Target, an acylphosphatase from Bacillota: MLRYQIRLTGWVQGVGLRWFINTRAAVNQCTGWVQNQWDGSVLCELQGEESNVDAVLKEIRQGNQFIVVEQMEIHEIPTQTESGFHIR

Starting binder, a nanobody (VHH): EVQLVESGGGTVQPGGSLRLSCEVSGTFITILLAGWDRQAPGKQRELVATIRSSGSIKYADSVKGRFAISRDKDKNTVYLEMNNLKPEDTAVYYCDVLYLPRGTTLMYYSWGQGTQVTVSS

The predicted pose of the binder on its target:
Amino acid sequence: MLRYQIRLTGWVQGVGLRWFINTRAAVNQCTGWVQNQWDGSVLCELQGEESNVDAVLKEIRQGNQFIVVEQMEIHEIPTQTESGFHIR
Amino acid sequence: EVQLVESGGGTVQPGGSLRLSCEVSGTFITILLAGWDRQAPGKQRELVATIRSSGSIKYADSVKGRFAISRDKDKNTVYLEMNNLKPEDTAVYYCDVLYLPRGTTLMYYSWGQGTQVTVSS
């Protein structure tokens, strides 16, 4: 069980990324949240079992025809008790 | 600043072998997670193999027993040994890493441009 804070830059706002991450987090039994930032980046906190979190990271990296992730900045943060994954 | 350079791709006959290499530039980083993905024409990109710094390894079912991922910690190099290659293994193979620069707590996720593997008779 681990938790990451992830900052995403690129073509990441207005392209469905928050809904994409929400869906992939749910399928991979991860908890946390995702939010657009004022500076055009997307901030995400993602918690789950190690391999499940890895799967979500890889899917975010792939993006799609609209979502283009140019950089992922990641740091580990303390886990917390929570349920579900939320779009903020 | 990290660059990933994949090499070792090419064309082989069915049953053949190839060894892919991924050199990760930078002598002041720790690789926490490394992996190989592939994308065949007209298909979605799929995971092939991953290796964590803990030694934990995962493979896709389609390659289990035929492919082996490894790394050289001293050289920041990740390998994929591919044996008993099949036409279905034809794809562009991509290397990716989660790495931690020395003296920081901020990790980065980087990926390469890919190397073509073609299996045909």

The site spanned a charged helical face of the target, including Glu50, Asp54, Lys58 and Arg61, and neighbouring strands bearing Tyr4 and Glu70 to Glu76. The nanobody met the helix with Arg52, Asp37 and Asp96, and laid CDR3 residues 106 to 109 along the strand. Numbering is sequential along each chain, not by an antibody scheme.

All structures and binding effects described here were predicted by computation, not measured in a laboratory. Each step mutated the template, the best nanobody design up to that point.

## Step 1: S56R and Y108W

Together, S56R and Y108W lowered predicted affinity. In CDR2, Arg56 only grazed target Glu50. In CDR3, Tyr108 had rested on target Glu73, and the larger tryptophan reached Gln71 as well. These added contacts did not explain the decline, and the starting design remained the template.

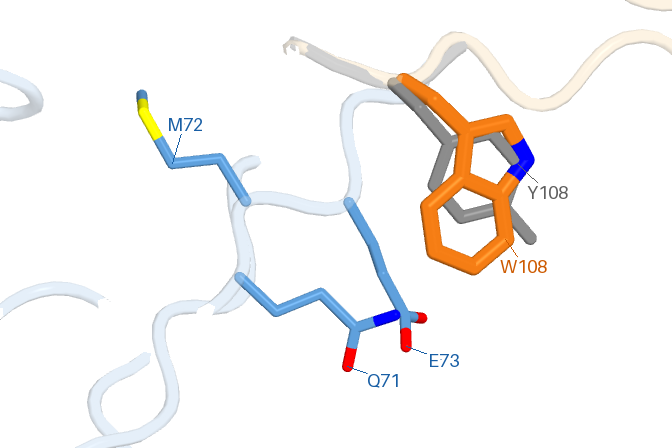
Y108W beside target Gln71, Met72 and Glu73, with the old side chain gray, the new one orange and target residues blue. Dashes in these pictures mark polar contacts in a single prediction; only those that persist from model to model count as bonds in the text.

## Step 2: T50W, D96S and M107L

Following T50W, D96S and M107L, predicted binding was greatly reduced, and the complex could not be modelled reliably. Binder Thr50 had brushed target Lys58, Asp96 had formed a salt bridge with that lysine, and Met107 had lain against target Tyr4 and Ile74 to Glu76. Added bulk, lost charge or leucine's branching could each have been responsible.

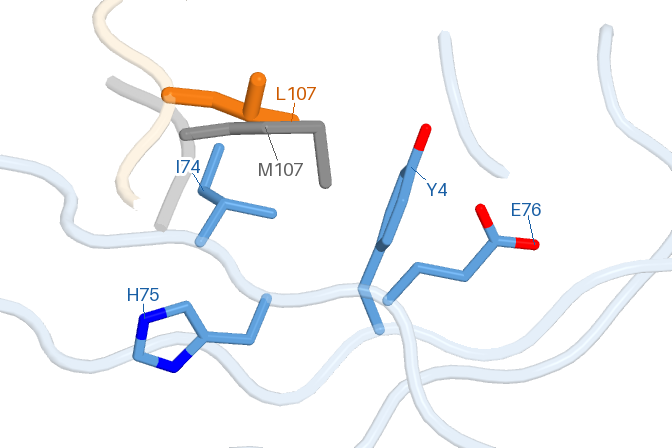
M107L with target Tyr4, Ile74, His75 and Glu76.

## Step 3: R52E

With R52E alone, the modelled interface was far worse than the template's. Arg52 of CDR2 had formed salt bridges with target Glu50 and Asp54. The variant had no dependable pose, probably because glutamate replaced attraction to both carboxylates with repulsion.

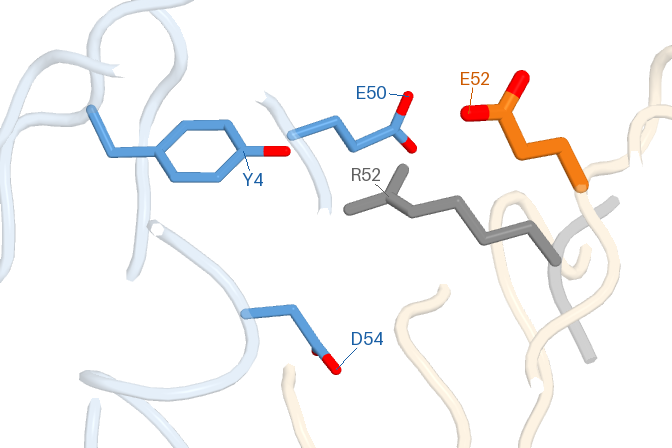
R52E with target Tyr4, Glu50 and Asp54.

## Step 4: R52K and Y109M

Grafting R52K and Y109M onto the template loosened its predicted grip and left the pose uncertain. Lysine kept the charge at 52 but lacked arginine's broad guanidinium group. Methionine removed the CDR3 tyrosine that had hydrogen-bonded to target Lys58 and packed against Arg61 and Met72. Either loss could have mattered.

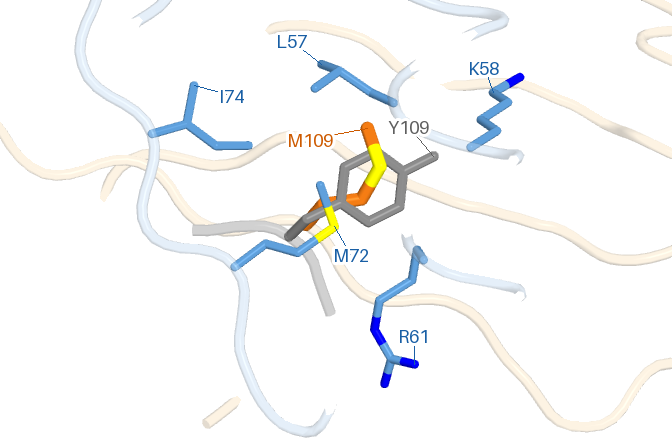
Y109M with target Leu57, Lys58, Arg61, Met72 and Ile74.

## Step 5: G35D and P101I

The pair G35D and P101I raised predicted affinity and entered the template. Gly35 of CDR1 had scarcely reached target Lys58, whereas aspartate formed a salt bridge with it. Position 101 in CDR3 made no lasting contact before or after, and binder Tyr108 gained a hydrogen bond to target Glu73. The salt bridge was the likeliest cause, though an effect of Ile101 on loop shape was not excluded.

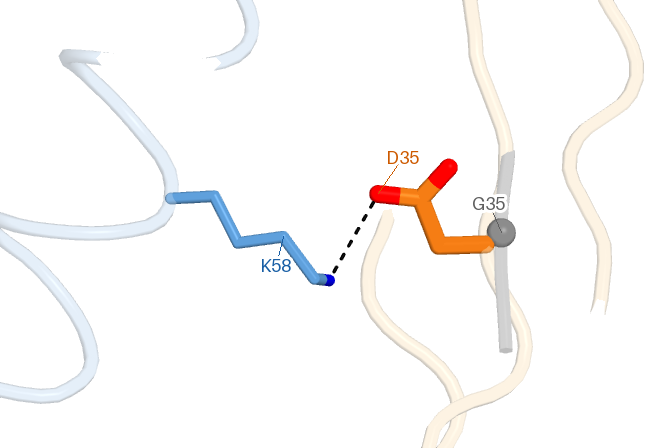
G35D with target Lys58.

## Step 6: L106R, Y108F and Y109F

After L106R, Y108F and Y109F, computed binding was much weaker. Arg106 traded leucine's packing against target Glu73 and His75 for a salt bridge with Glu73. Phe108, lacking a hydroxyl, lost the hydrogen bond to that glutamate, while Phe109 kept its backbone bond to target Met72. Binder Asp96 also lost a salt bridge with target Arg61. The new ion pair apparently could not offset these losses.

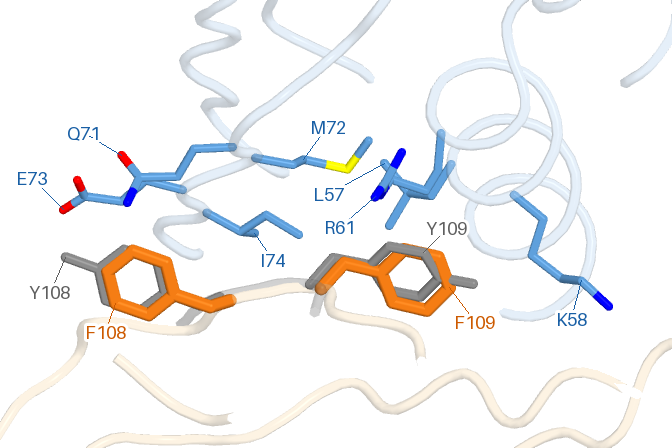
Y109F and Y108F with target Leu57, Lys58, Arg61 and Gln71 to Ile74.

## Step 7: R52Q, M107V and Y108I

The interface predicted for R52Q, M107V and Y108I fell far below the template's, with no trustworthy pose. Glutamine removed the charge facing target Glu50 and Asp54, valine shortened the side chain beside Tyr4, and isoleucine removed the ring over Gln71 and Glu73. Their separate costs were unresolved.

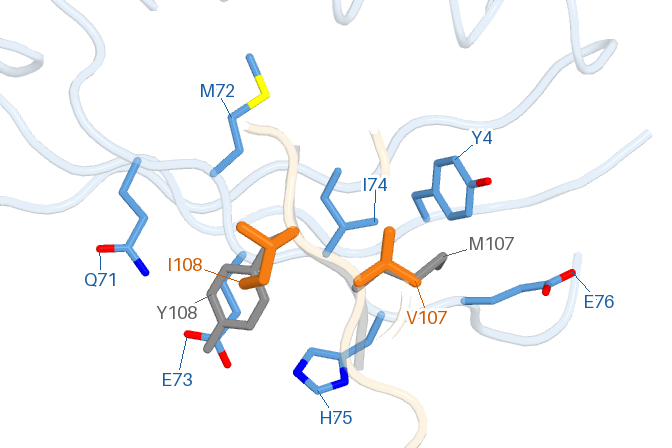
M107V and Y108I with target Tyr4 and Gln71 to Glu76.

## Step 8: L33F and Y108M

Adding L33F and Y108M greatly weakened the predicted hold. Leu33 of CDR1 had packed against target Asp54, which the larger phenylalanine only skimmed. Met108 still lay on target Gln71 and Glu73 but lost tyrosine's hydrogen bond. Both replacements were hydrophobic, so shape or hydrogen bonding may have been the difference.

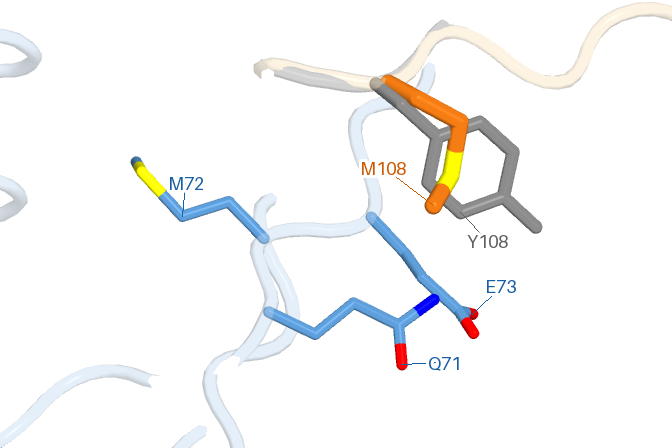
Y108M with target Gln71, Met72 and Glu73.

## Step 9: D35Q and Y109D

D35Q and Y109D sharply lowered predicted affinity, and no convincing pose emerged. Neutral Gln35 could not maintain the salt bridge to target Lys58. Asp109 offered a charge complementary to target Arg61, but gave up the ring that had covered Arg61 and Met72.

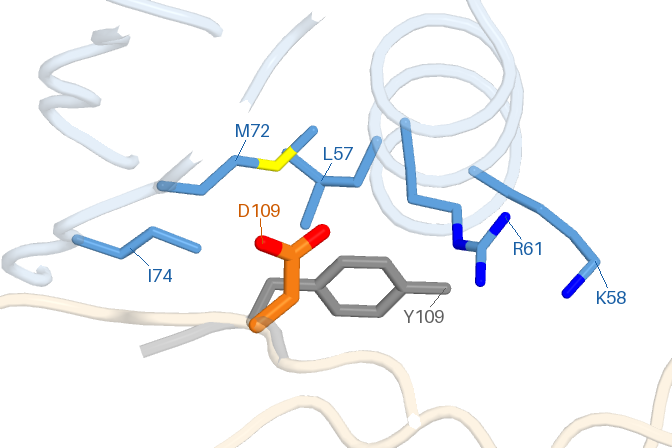
Y109D laid onto the earlier design's pose, with target Leu57, Lys58, Arg61, Met72 and Ile74.

## Step 10: S56R

Following S56R alone, predicted binding was enhanced, and the mutation was kept. Ser56 had made no stable contact, and arginine only grazed target Glu50. So slight a contact explained little, but positive charge near the acidic end of the helix plausibly helped.

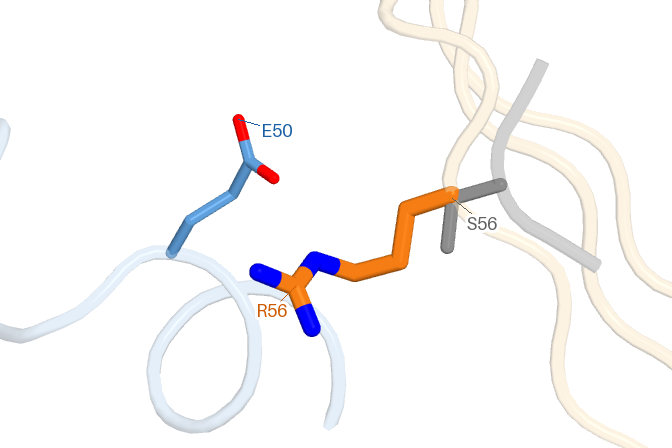
S56R with target Glu50.

## Step 11: R102L and Y108W

With R102L and Y108W, the computed interface surpassed the template's, and both were carried forward. Position 102 in CDR3 stayed clear of the target. Trp108 gave up the hydrogen bond to target Glu73 but spread across Gln71, Met72 and Glu73, its broader ring perhaps compensating. Y108W had been part of a decline in step 1, so the background or the accompanying mutation seemed to matter.

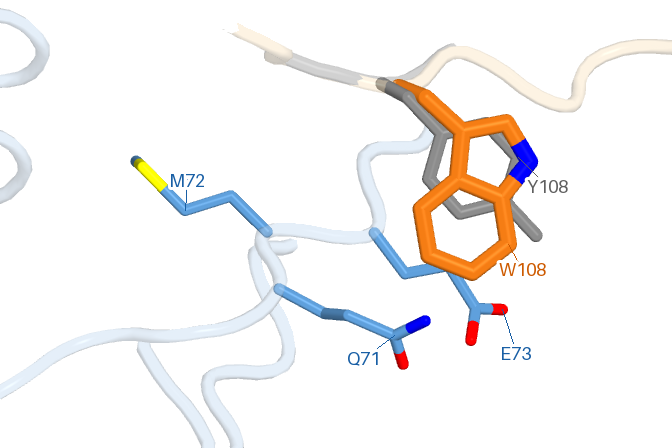
Y108W with target Gln71, Met72 and Glu73.

## Step 12: L106I and Y109R

Grafting on L106I and Y109R severely loosened the predicted grip, leaving the pose undefined. Leu106 had fitted against target Glu73 and His75, and isoleucine moved its branch closer to the backbone. Arg109 replaced an aromatic ring with a positive charge near target Arg61 and Lys58, where repulsion was plausible.

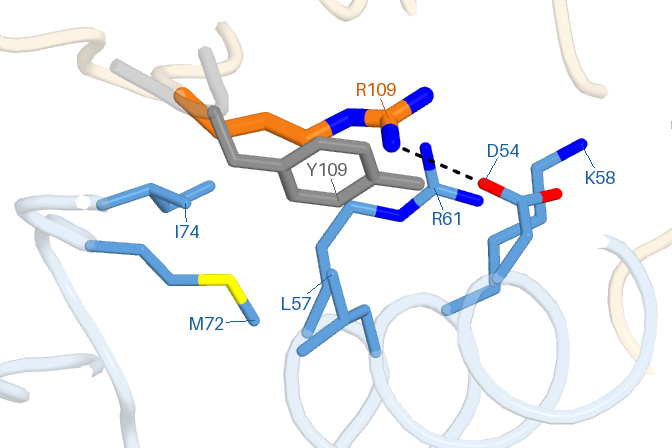
Y109R with target Asp54, Leu57, Lys58, Arg61, Met72 and Ile74.

## Step 13: D35S, S54Y and R56G

Combining D35S, S54Y and R56G lowered predicted affinity by a wide margin. Ser35 offered target Lys58 a hydrogen bond in place of a salt bridge, and Tyr54 lost serine's light contact with target Glu50. In this template, Arg56 had formed salt bridges with target Glu50 and Asp54 and packed against Ser51, all of which glycine abolished. Charge pairing thus suffered at both the acidic and basic patches.

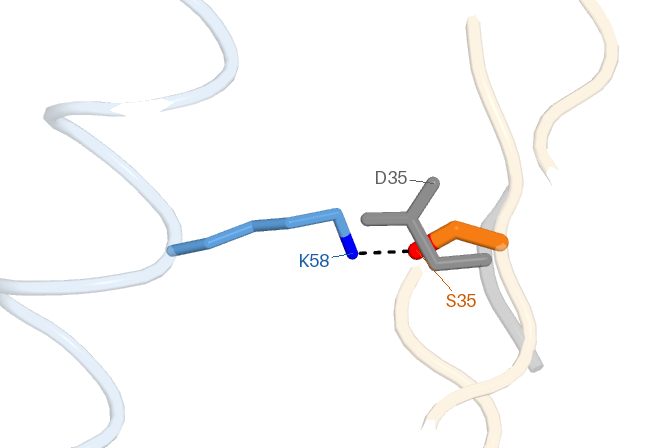
D35S with target Lys58.

## Step 14: R56H and W108K

After R56H and W108K, modelled binding was greatly reduced. Histidine, shorter and mostly neutral, kept none of Arg56's contacts. Lys108 touched only target Glu73, without forming a salt bridge. Binder Tyr109 also lost its backbone bond to target Met72, and Trp111 left Val69 and Glu70, suggesting looser seating along the strand.

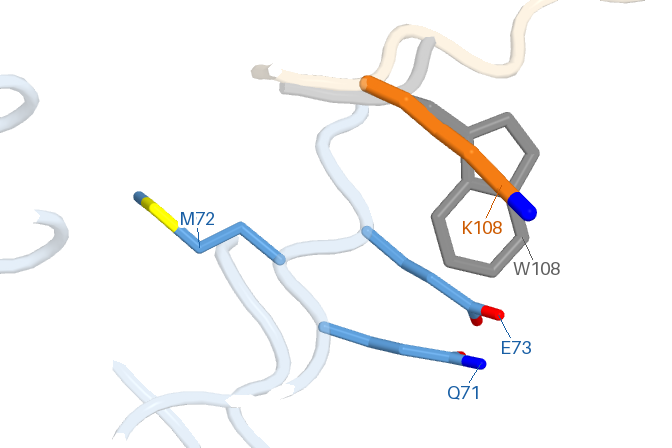
W108K with target Gln71, Met72 and Glu73.

## Step 15: R52K and M107N

For R52K and M107N, the predicted interface was much poorer than the template's, and the pose was unreliable. Arg52 had hydrogen-bonded to target Tyr4 while pairing with Glu50 and Asp54, a span lysine might not manage. Asn107 put a short polar group where methionine had packed against target Tyr4 and Ile74.

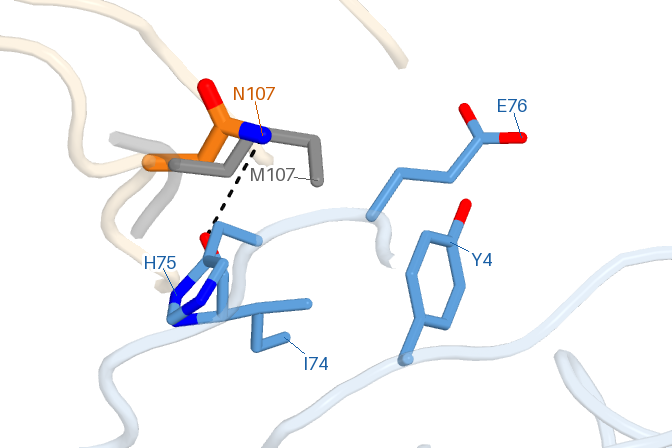
M107N with target Tyr4, Ile74, His75 and Glu76.

## Step 16: M107V and Y109V

Introducing M107V and Y109V greatly weakened the expected grip, and no pose was credible. The original residues had made backbone hydrogen bonds to target Ile74 and Met72, respectively. Valine generally suits such strand pairing, but was probably too short to reproduce the packing against target Tyr4 and Arg61.

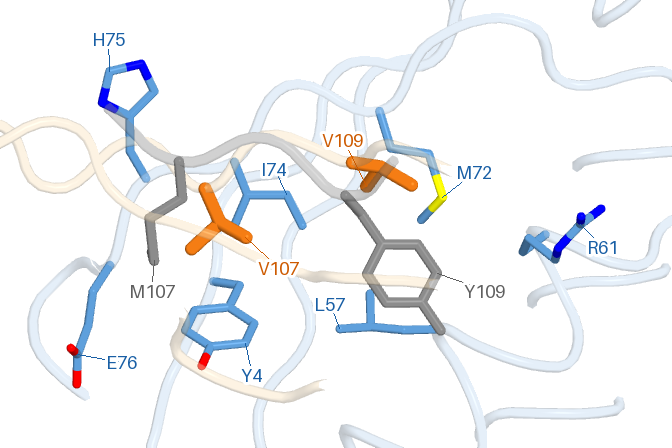
M107V and Y109V laid onto the earlier design's pose, with target Tyr4, Leu57, Arg61, Met72 and Ile74 to Glu76.

## Step 17: S53D, Y99A and L100R

S53D, Y99A and L100R raised predicted affinity and joined the template. None of the original residues had held a steady contact, nor did Ala99. Arg100 of CDR3 formed a salt bridge with target Glu76, and binder Thr105 exchanged a backbone bond to His75 for one to Glu76. These gains may have outweighed the placement of Asp53 near the like-charged target Glu50.

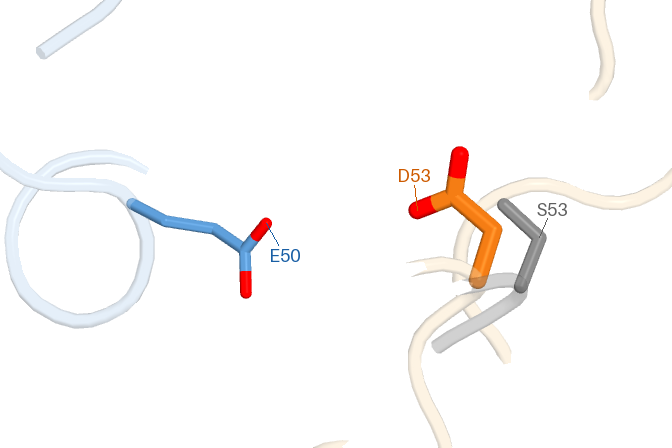
S53D with target Glu50.

## Step 18: R56S and R100L

Following the reversions R56S and R100L, predicted binding was reduced. Ser56 lost the salt bridges to target Glu50 and Asp54, Leu100 lost the one to Glu76, and binder Thr105 returned to its earlier backbone bond. This supported the value of the two arginines without separating their contributions.

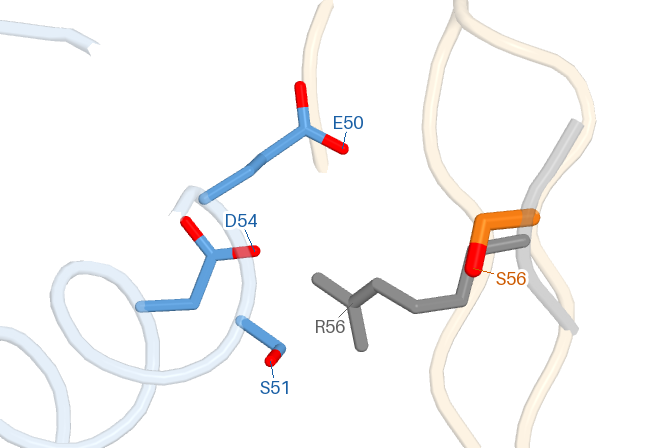
R56S with target Glu50, Ser51 and Asp54.

## Step 19: S54T

With S54T, the modelled interface was about equal to the template's. Threonine preserved the hydrogen bond from this CDR2 position to target Glu50. Its methyl group added packing without evident benefit, and Ser54 was retained.

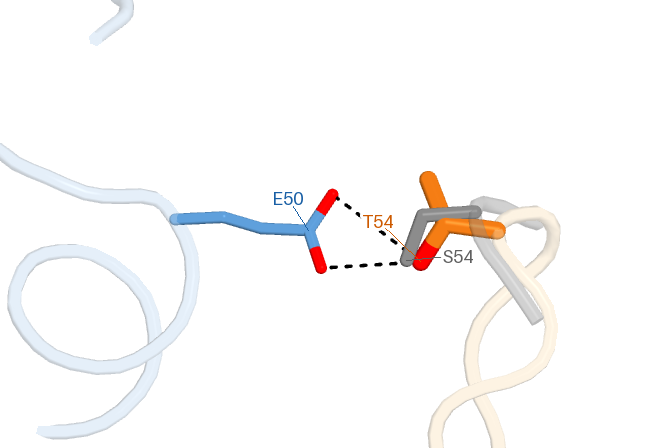
S54T with target Glu50.

## The resulting design and its site

The best design came from step 17 and carried G35D, S53D, S56R, Y99A, L100R, P101I, R102L and Y108W. It was predicted to bind far better than the start, with a confidently modelled interface.

Final sequence: EVQLVESGGGTVQPGGSLRLSCEVSGTFITILLADWDRQAPGKQRELVATIRDSGRIKYADSVKGRFAISRDKDKNTVYLEMNNLKPEDTAVYYCDVLARILGTTLMWYSWGQGTQVTVSS

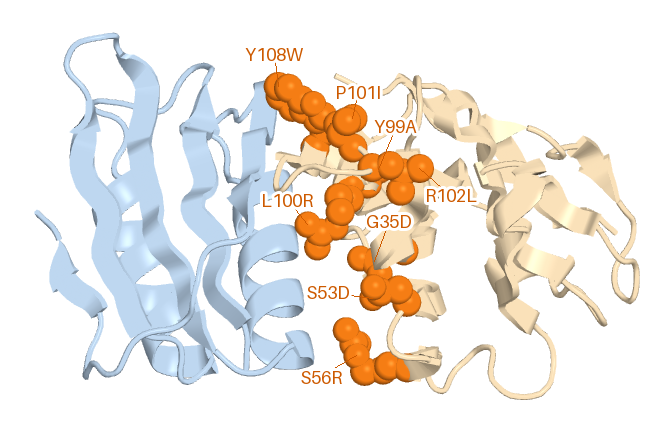
The whole final complex, with the target pale blue, the binder pale orange and side chains that differ from the start shown as orange spheres.

The predictions favored matching the target's charges patch by patch. Target Glu50 and Asp54 called for arginines at binder positions 52 and 56, the two preferences supported by single mutations, with serine or threonine at 54. Target Lys58 was met by binder Asp35, Asp37 and Asp96, the last also pairing with Arg61, and target Glu76 by binder Arg100.

Along the target strand, the predictions favored backbone pairing reinforced by large side chains: binder Leu106 against Glu73 and His75, Met107 against Tyr4 and Ile74, Trp108 across Gln71 to Glu73, and Tyr109 against Leu57, Arg61 and Met72. This evidence came from combined mutations and was less certain for any one position. On these predictions, the changes to avoid were replacing Arg52, even with lysine, neutralizing the aspartates around target Lys58, shortening Met107, and exchanging the rings at 108 and 109 for aliphatic or charged side chains.